Reshaping a minibinder against the Paenibacillus nuclease NucA/NucB

An arginine stands on one helix of the target, the deoxyribonuclease NucA/NucB from Paenibacillus, offering both a positive charge and a long stem to pack against. Nearby glycines leave the backbone exposed. The binder facing this site is a helical protein of 67 residues.

Target sequence: MKKRSAFYAVALAIAAMYFWKAFTMQDDGQGTRQPSGRETVQAEVTLTFPADQYPETAAHMKEAIAGGKSAICTIDRDGADANRQEALKDVPVKEGFDRDEWPMAMCAEGGAGADVEYVKQGDNRGAGAWISNQLEAYEDGTQVRFIVE

Starting binder: MDEYYEELKEIVEKVSDIDEQIEIAQMFLNRALAPGSGRDMTDEEREKDKEIIKKVLKELEEKRKKQ

Backbone model:
Amino acid sequence: MKKRSAFYAVALAIAAMYFWKAFTMQDDGQGTRQPSGRETVQAEVTLTFPADQYPETAAHMKEAIAGGKSAICTIDRDGADANRQEALKDVPVKEGFDRDEWPMAMCAEGGAGADVEYVKQGDNRGAGAWISNQLEAYEDGTQVRFIVE
Amino acid sequence: MDEYYEELKEIVEKVSDIDEQIEIAQMFLNRALAPGSGRDMTDEEREKDKEIIKKVLKELEEKRKKQ
Repeated sequence: MKKRSAFYAVALAIAAMYFWKAFTMQDDGQGTRQPSGRETVQAEVTLTFPADQYPETAAHMKEAIAGGKSAICTIDRDGADANRQEALKDVPVKEGFDRDEWPMAMCAEGGAGADVEYVKQGDNRGAGAWISNQLEAYEDGTQVRFIVE
Repeated sequence: MDEYYEELKEIVEKVSDIDEQIEIAQMFLNRALAPGSGRDMTDEEREKDKEIIKKVLKELEEKRKKQ
């Protein structure tokens, strides 16, 4: 019943704090009404993944995309739990590894049919944190194209 | 425990600048403080990760002071 979680603990990081504050205030949203009759790319963002820093996650991303999985993530945070359950239901936990999903669970393109590989936990956790930081300022529905270099 | 610690050190040491190393370690810590975001970890695993990351951060900060 009580909701006063401690989410504000150490989120005092520099520029991320400014984006977090703007994101919270942007929650009144103002729907986009751009579409009819025009070619629009709703909030498409291109994100270059740092493959030198997280090479094992990068290799998984490259292999999944080359195999036909989407390079685009349509952000859908509310769908992430269901997507994760579908993607991982037959993949056991393996000590020292994360079960990496591509497309990610927080993407509308994820879930059933996502490519799943075991990735060393440090690599995958750093990769996930990096992606989360980059996407934090974007609202659901934003399309993010990943480039893996 | 010691395996994740060694992995984390390898990851941060891919960059040579100590301030960048600290920034990366801080990013790992920030993620560990926000449970449920994108990783399939138990609360116990989260706490162990947090302690390991804090240790790495402390070592990096001390290394920066000696440079």

That arginine is the target's R125, and the glycines are G122 and G126. Each round applies a set of edits to the incumbent, the best binder so far, and compares the result with it. Every structure and every gain, loss or tie described here is computed rather than measured.

Round 1 tries K14E+L33K+A34S. The binder's K14, in helix 1, rests against the target's Q53, while L33 and A34 make no lasting contact. The predicted effect is strongly negative, and no reliable pose emerges. Reversing a charge near the target's acidic D52 may hurt, though the other edits could disturb the binder's fold.

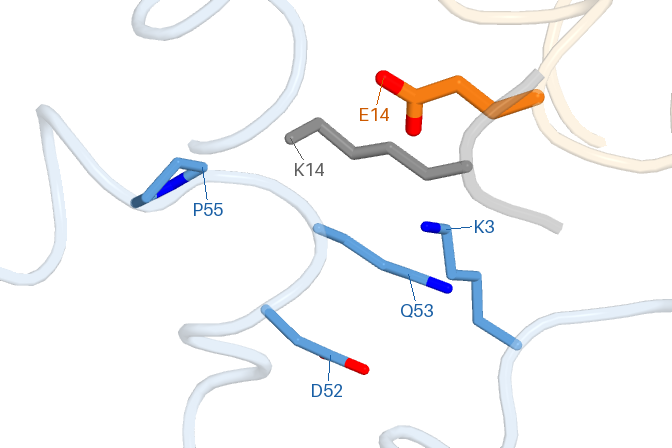
K14E near target D52, Q53 and P55, with the old side chain gray, the new one orange and target residues blue. In every panel, a dashed line is a polar contact in that particular model; the text goes by what most predictions agree on, which may be fewer bonds.

Round 2 brings R31H+G38K+R39E. In helix 2, R31 lies on the target's R125 and A129. In the following loop, G38 grazes target R84, and R39 forms a salt bridge to D98 and hydrogen bonds to N124. The predicted effect is neutral, so the incumbent stays. The binder shifts: H31 meets target G128 and A129, K38 and E39 make only glancing contacts, and K14 gains a hydrogen bond to the backbone of target D52. R39's bonds appear dispensable, at least in this combination.

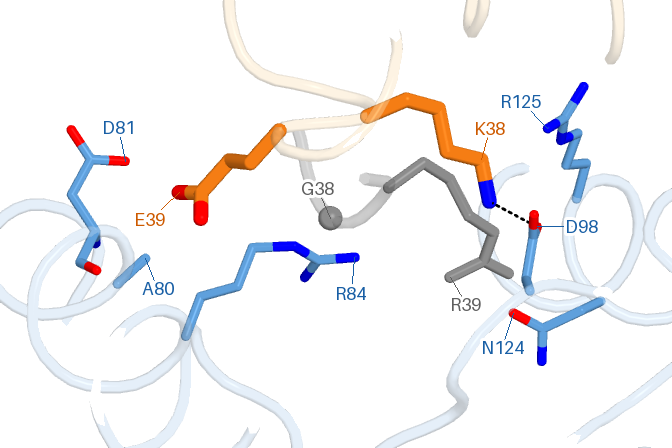
R39E and G38K near target R84, D98 and N124, with the old binder laid onto the new pose.

In round 3, K14A+M27Q+R39Q alters the contact with target Q53, R39's bonds, and a helix 2 methionine that covers target G126, A129 and W130. Here the predicted effect is negative. In a shifted pose, A14 loses contact, Q27 touches only target N133, and I11 loses its backbone hydrogen bond to target Q53. A polar amide probably suits the nonpolar patch less well than methionine, though the edits cannot be separated.

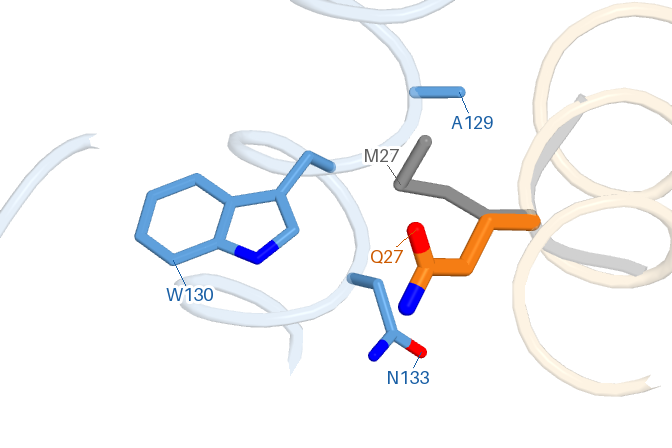
M27Q near target A129, W130 and N133, with the old binder laid onto the new pose.

Round 4 tests Y4A+R31A+R39M. Y4, in helix 1, sits on the target's Q121 and G122, while the two arginines reach target R125, A129, D98 and N124. The predicted effect is heavily negative, with no dependable placement of the binder. Two alanines plausibly strip away too much packing surface.

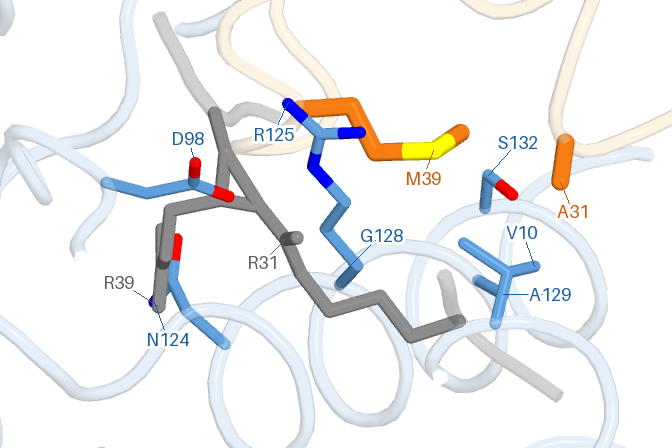
R39M and R31A near target D98, N124, R125 and A129.

Y4D+I24M+D40E follows in round 5. Besides Y4's ring, it changes I24, which brushes target Q53 and Y54, and the loop residue D40, which pairs with target R99. A large negative effect is predicted, and the complex is too uncertain to interpret. Aspartate is a poor substitute for a ring lying on backbone, and a longer acid at 40 may misplace its charge.

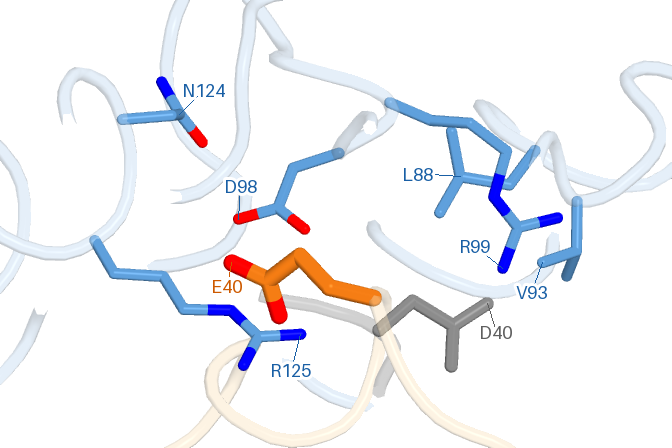
D40E near target D98, R99 and R125.

Round 6 combines E7Y+F28Y+D49F. E7 rests on target K120 and G122 and hydrogen bonds to the G122 backbone. F28 covers target R125 and G126, and D49, in helix 3, forms a salt bridge with R125. The predicted effect is sharply negative, leaving no credible pose. Removing two acids beside positive target residues is a likely cause.

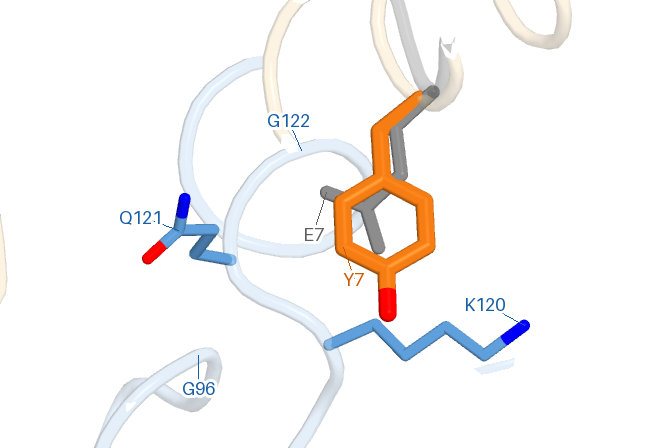
E7Y near target K120, Q121 and G122, with the variant laid onto the earlier design's pose.

With Y4A+I11F+F28H, round 7 edits three residues that pack around the target's G122 and G126. I11 also touches target Y54 and hydrogen bonds through its backbone to Q53. The predicted effect is strongly negative, and the binder finds no clear seat. Losing one ring, adding bulk and making another ring polar may together spoil a close fit.

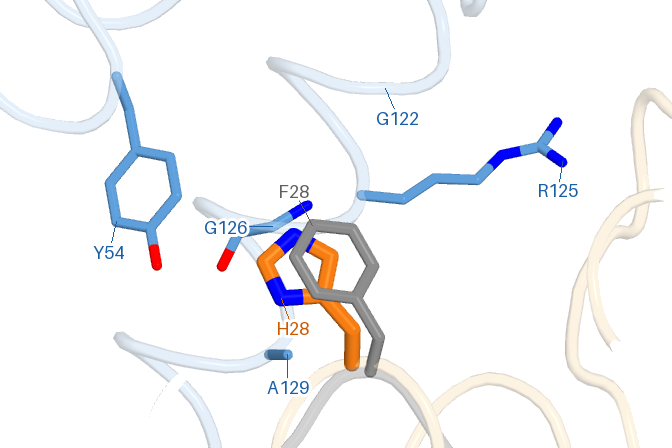
F28H near target Y54, G122, R125 and G126.

Round 8 applies M27E+L33F+R39F, changing the methionine on target W130, a leucine without steady contact, and the arginine paired with target D98. Its predicted effect is very negative, without a trustworthy pose. Glutamate would bring a charge onto the nonpolar patch, which may be costly.

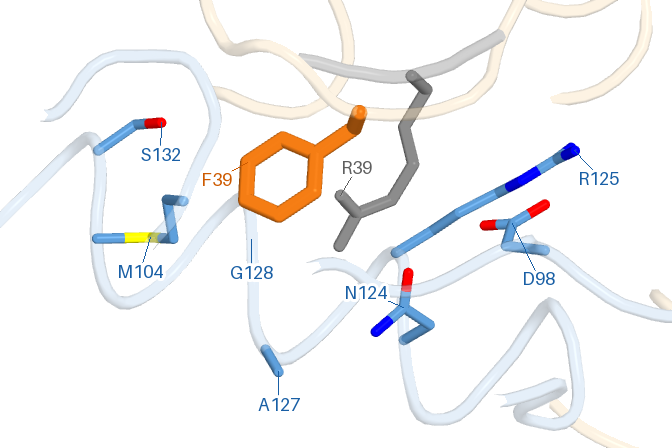
R39F near target D98, N124 and R125.

Round 9 uses Y4H+E7T+G38L. Y4 and E7 both lie against the target's G122, while G38 just reaches R84. The effect is predicted to be strongly negative, and no pose is convincing. Threonine is probably too short to reproduce E7's hydrogen bond, and histidine offers a smaller, more polar ring.

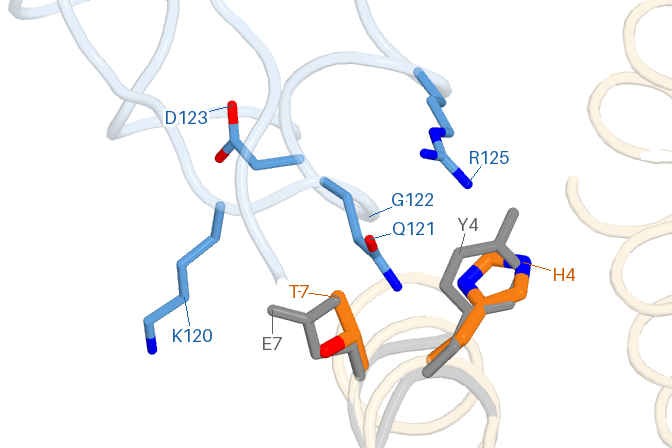
E7T and Y4H near target K120, Q121 and G122, with the variant laid onto the earlier design's pose.

In round 10, I11Y+L33D+R39K replaces the isoleucine on target Y54 and G122, the noncontacting leucine, and the arginine bonded to target D98 and N124. A steeply negative effect is predicted, with no reliable complex. Since lysine preserves the charge at 39, crowding at 11 or a helix destabilized by aspartate seems likelier.

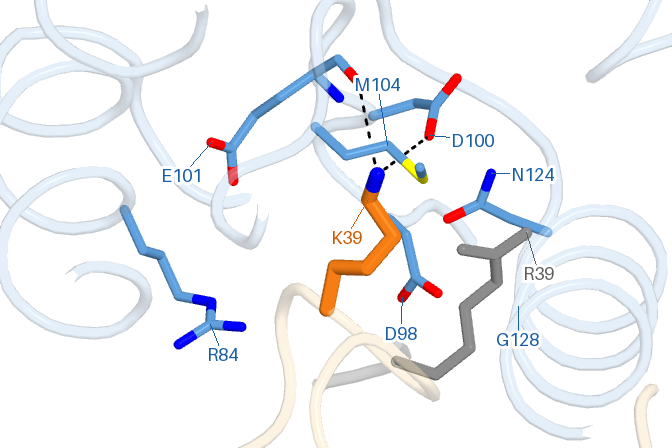
R39K near target R84, D98 and N124.

Round 11 introduces Y4F+R39E+D43E. Y4 covers target Q121 and G122, R39 holds D98 and N124, and D43, in helix 3, has no regular partner. The predicted effect is positive, and all three edits enter the incumbent. F4 stays on target G122, E39 skims R84, and E43 remains uninvolved. As the pose shifts, K14 and R31 gain hydrogen bonds to the backbones of target D52 and G128, although D40 approaches the like charge of D98. The new seating may explain the gain, but R39E also appeared in a neutral round, and no edit can be credited alone.

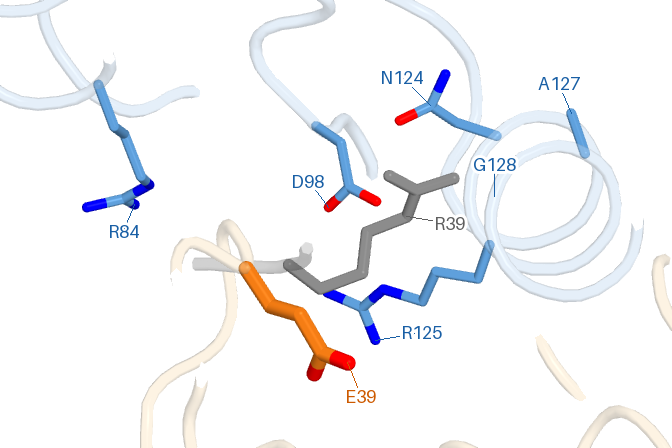
R39E near target R84, D98, N124 and R125.

Round 12 tries E3W+E39R+D40N. E3 and E39 lightly touch target K120 and R84 respectively, while D40 now forms salt bridges with both R84 and R99. The predicted effect is strongly negative. W3 finds no partner, and N40 merely rests on target R84. In the altered pose, the restored R39 sits near the like charge of target R125 instead of regaining D98. Removing three acids probably matches this basic surface poorly.

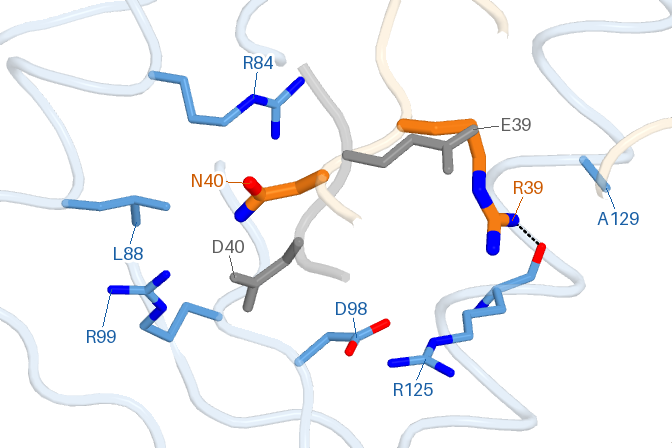
D40N and E39R near target R84, D98, R99 and R125.

L8V+F28Y+G38R makes up round 13. L8, in helix 1, has no stable contact, F28 lies over target R125 and G126, and G38 grazes R84. This time the predicted effect is positive, and the set is carried forward. Y28 keeps the ring's packing and adds a hydrogen bond to the backbone of target G122, which V8 now brushes. R38 has no steady partner. The pose moves, bringing F4 onto target Q121 and costing K14 its bonds to the target backbone. The new hydroxyl is a plausible contributor, though round 6 shows that it cannot guarantee a gain.

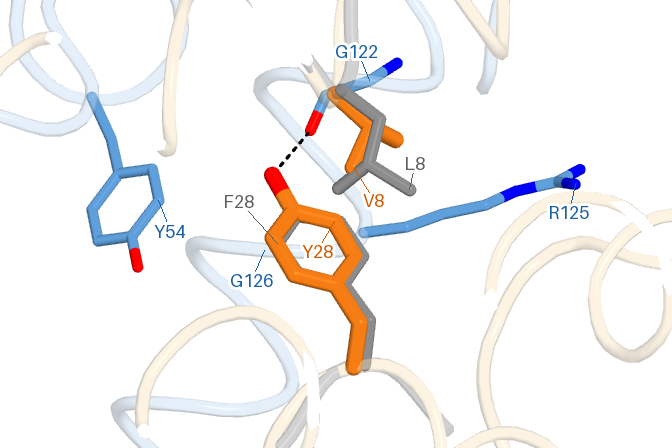
F28Y and L8V near target Y54, G122, R125 and G126.

Round 14 tests F4N+M27I+Y28W. F4 now spans target Q121, G122 and R125, M27 covers G126, A129 and W130, and Y28 bonds to G122. The predicted effect is deeply negative, and no dependable pose remains. Asparagine removes a ring, branched isoleucine lacks methionine's reach, and tryptophan drops the hydroxyl, so any of them might be responsible.

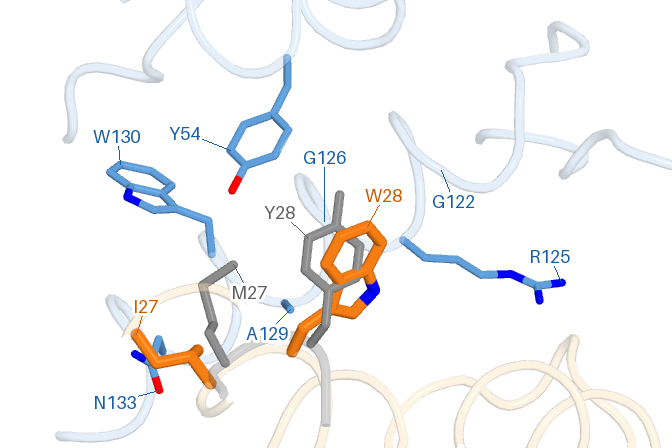
Y28W and M27I near target G122, G126, A129 and W130, with the variant laid onto the earlier design's pose.

Round 15 applies E7P+R38Y+D40W. E7 bonds to target G122, R38 is unpartnered, and D40 bridges target R84 and R99. The predicted effect is large and negative. In the displaced pose, P7 hardly reaches G122, Y38 grazes target R125, W40 loses contact, and the binder's E45 loses a salt bridge to R125. The lost polar bonds probably matter, and proline may also distort helix 1.

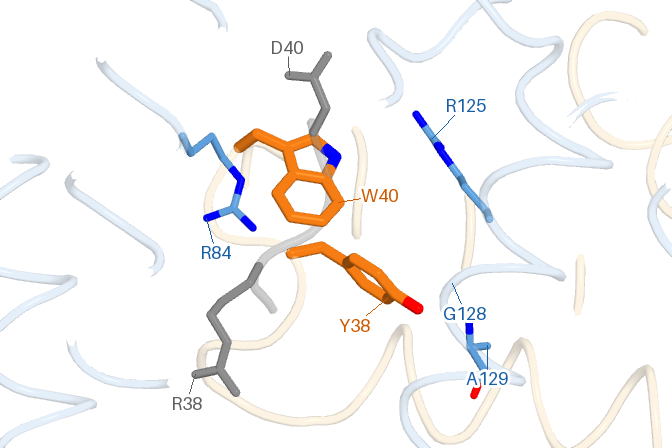
D40W and R38Y near target R84, R125 and A129, with the old binder laid onto the new pose.

In round 16, K14L+I24V+Y28E changes the lysine on target Q53 and P55, the isoleucine skimming Q53 and Y54, and the tyrosine over R125 and G126. The predicted effect is strongly negative, with no credible pose. Even beside an arginine, an acid seems unable to replace the ring's packing, although the accompanying edits may share the blame.

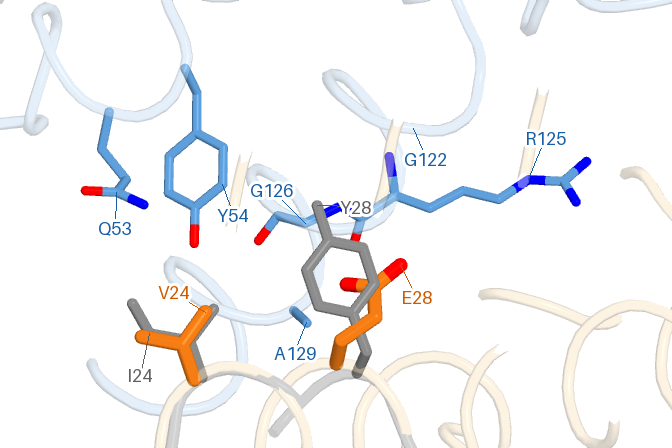
Y28E and I24V near target Y54, G122, R125 and G126, with the variant laid onto the earlier design's pose.

The best design is the round 13 incumbent, carrying Y4F+L8V+F28Y+G38R+R39E+D43E. It is predicted to be far better than the start, with a confidently modelled interface.

Final binder: MDEFYEEVKEIVEKVSDIDEQIEIAQMYLNRALAPGSREDMTEEEREKDKEIIKKVLKELEEKRKKQ

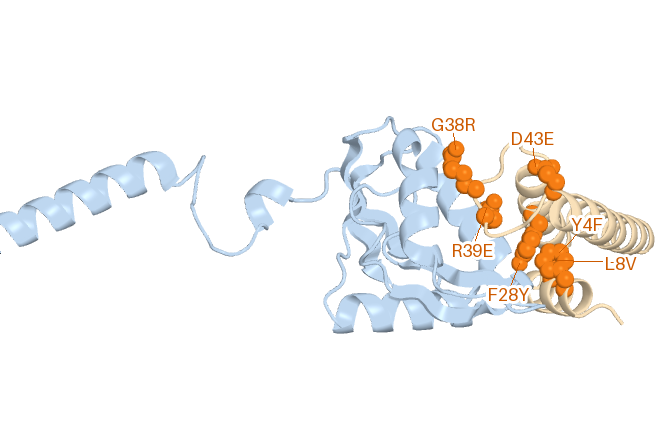
The final complex, with the target pale blue, the binder pale orange and side chains that differ from the start as orange spheres.

The predictions favor a binder that covers the target's exposed glycines and surrounds R125. That means aromatic rings at binder positions 4 and 28, with phenylalanine at 4 and a tyrosine at 28 that bonds to target G122. Flexible, nonpolar M27 covers target A129 and W130, I11 and K14 lie along the Q53 loop, and R31 reaches A129 and S132. Acids complete the interface: E7 by target K120 and G122, D40 between R84 and R99, and E45 and D49 against R125, on which the binder's M41 also packs. The original salt bridge from position 39 is not required.

The predictions disfavor small or polar replacements at 4, rings at 11, polar or branched residues at 27, histidine, tryptophan or glutamate at 28, and removal of the acids at 7, 40 and 49. Because every edit came with others, these are patterns across combinations rather than isolated effects.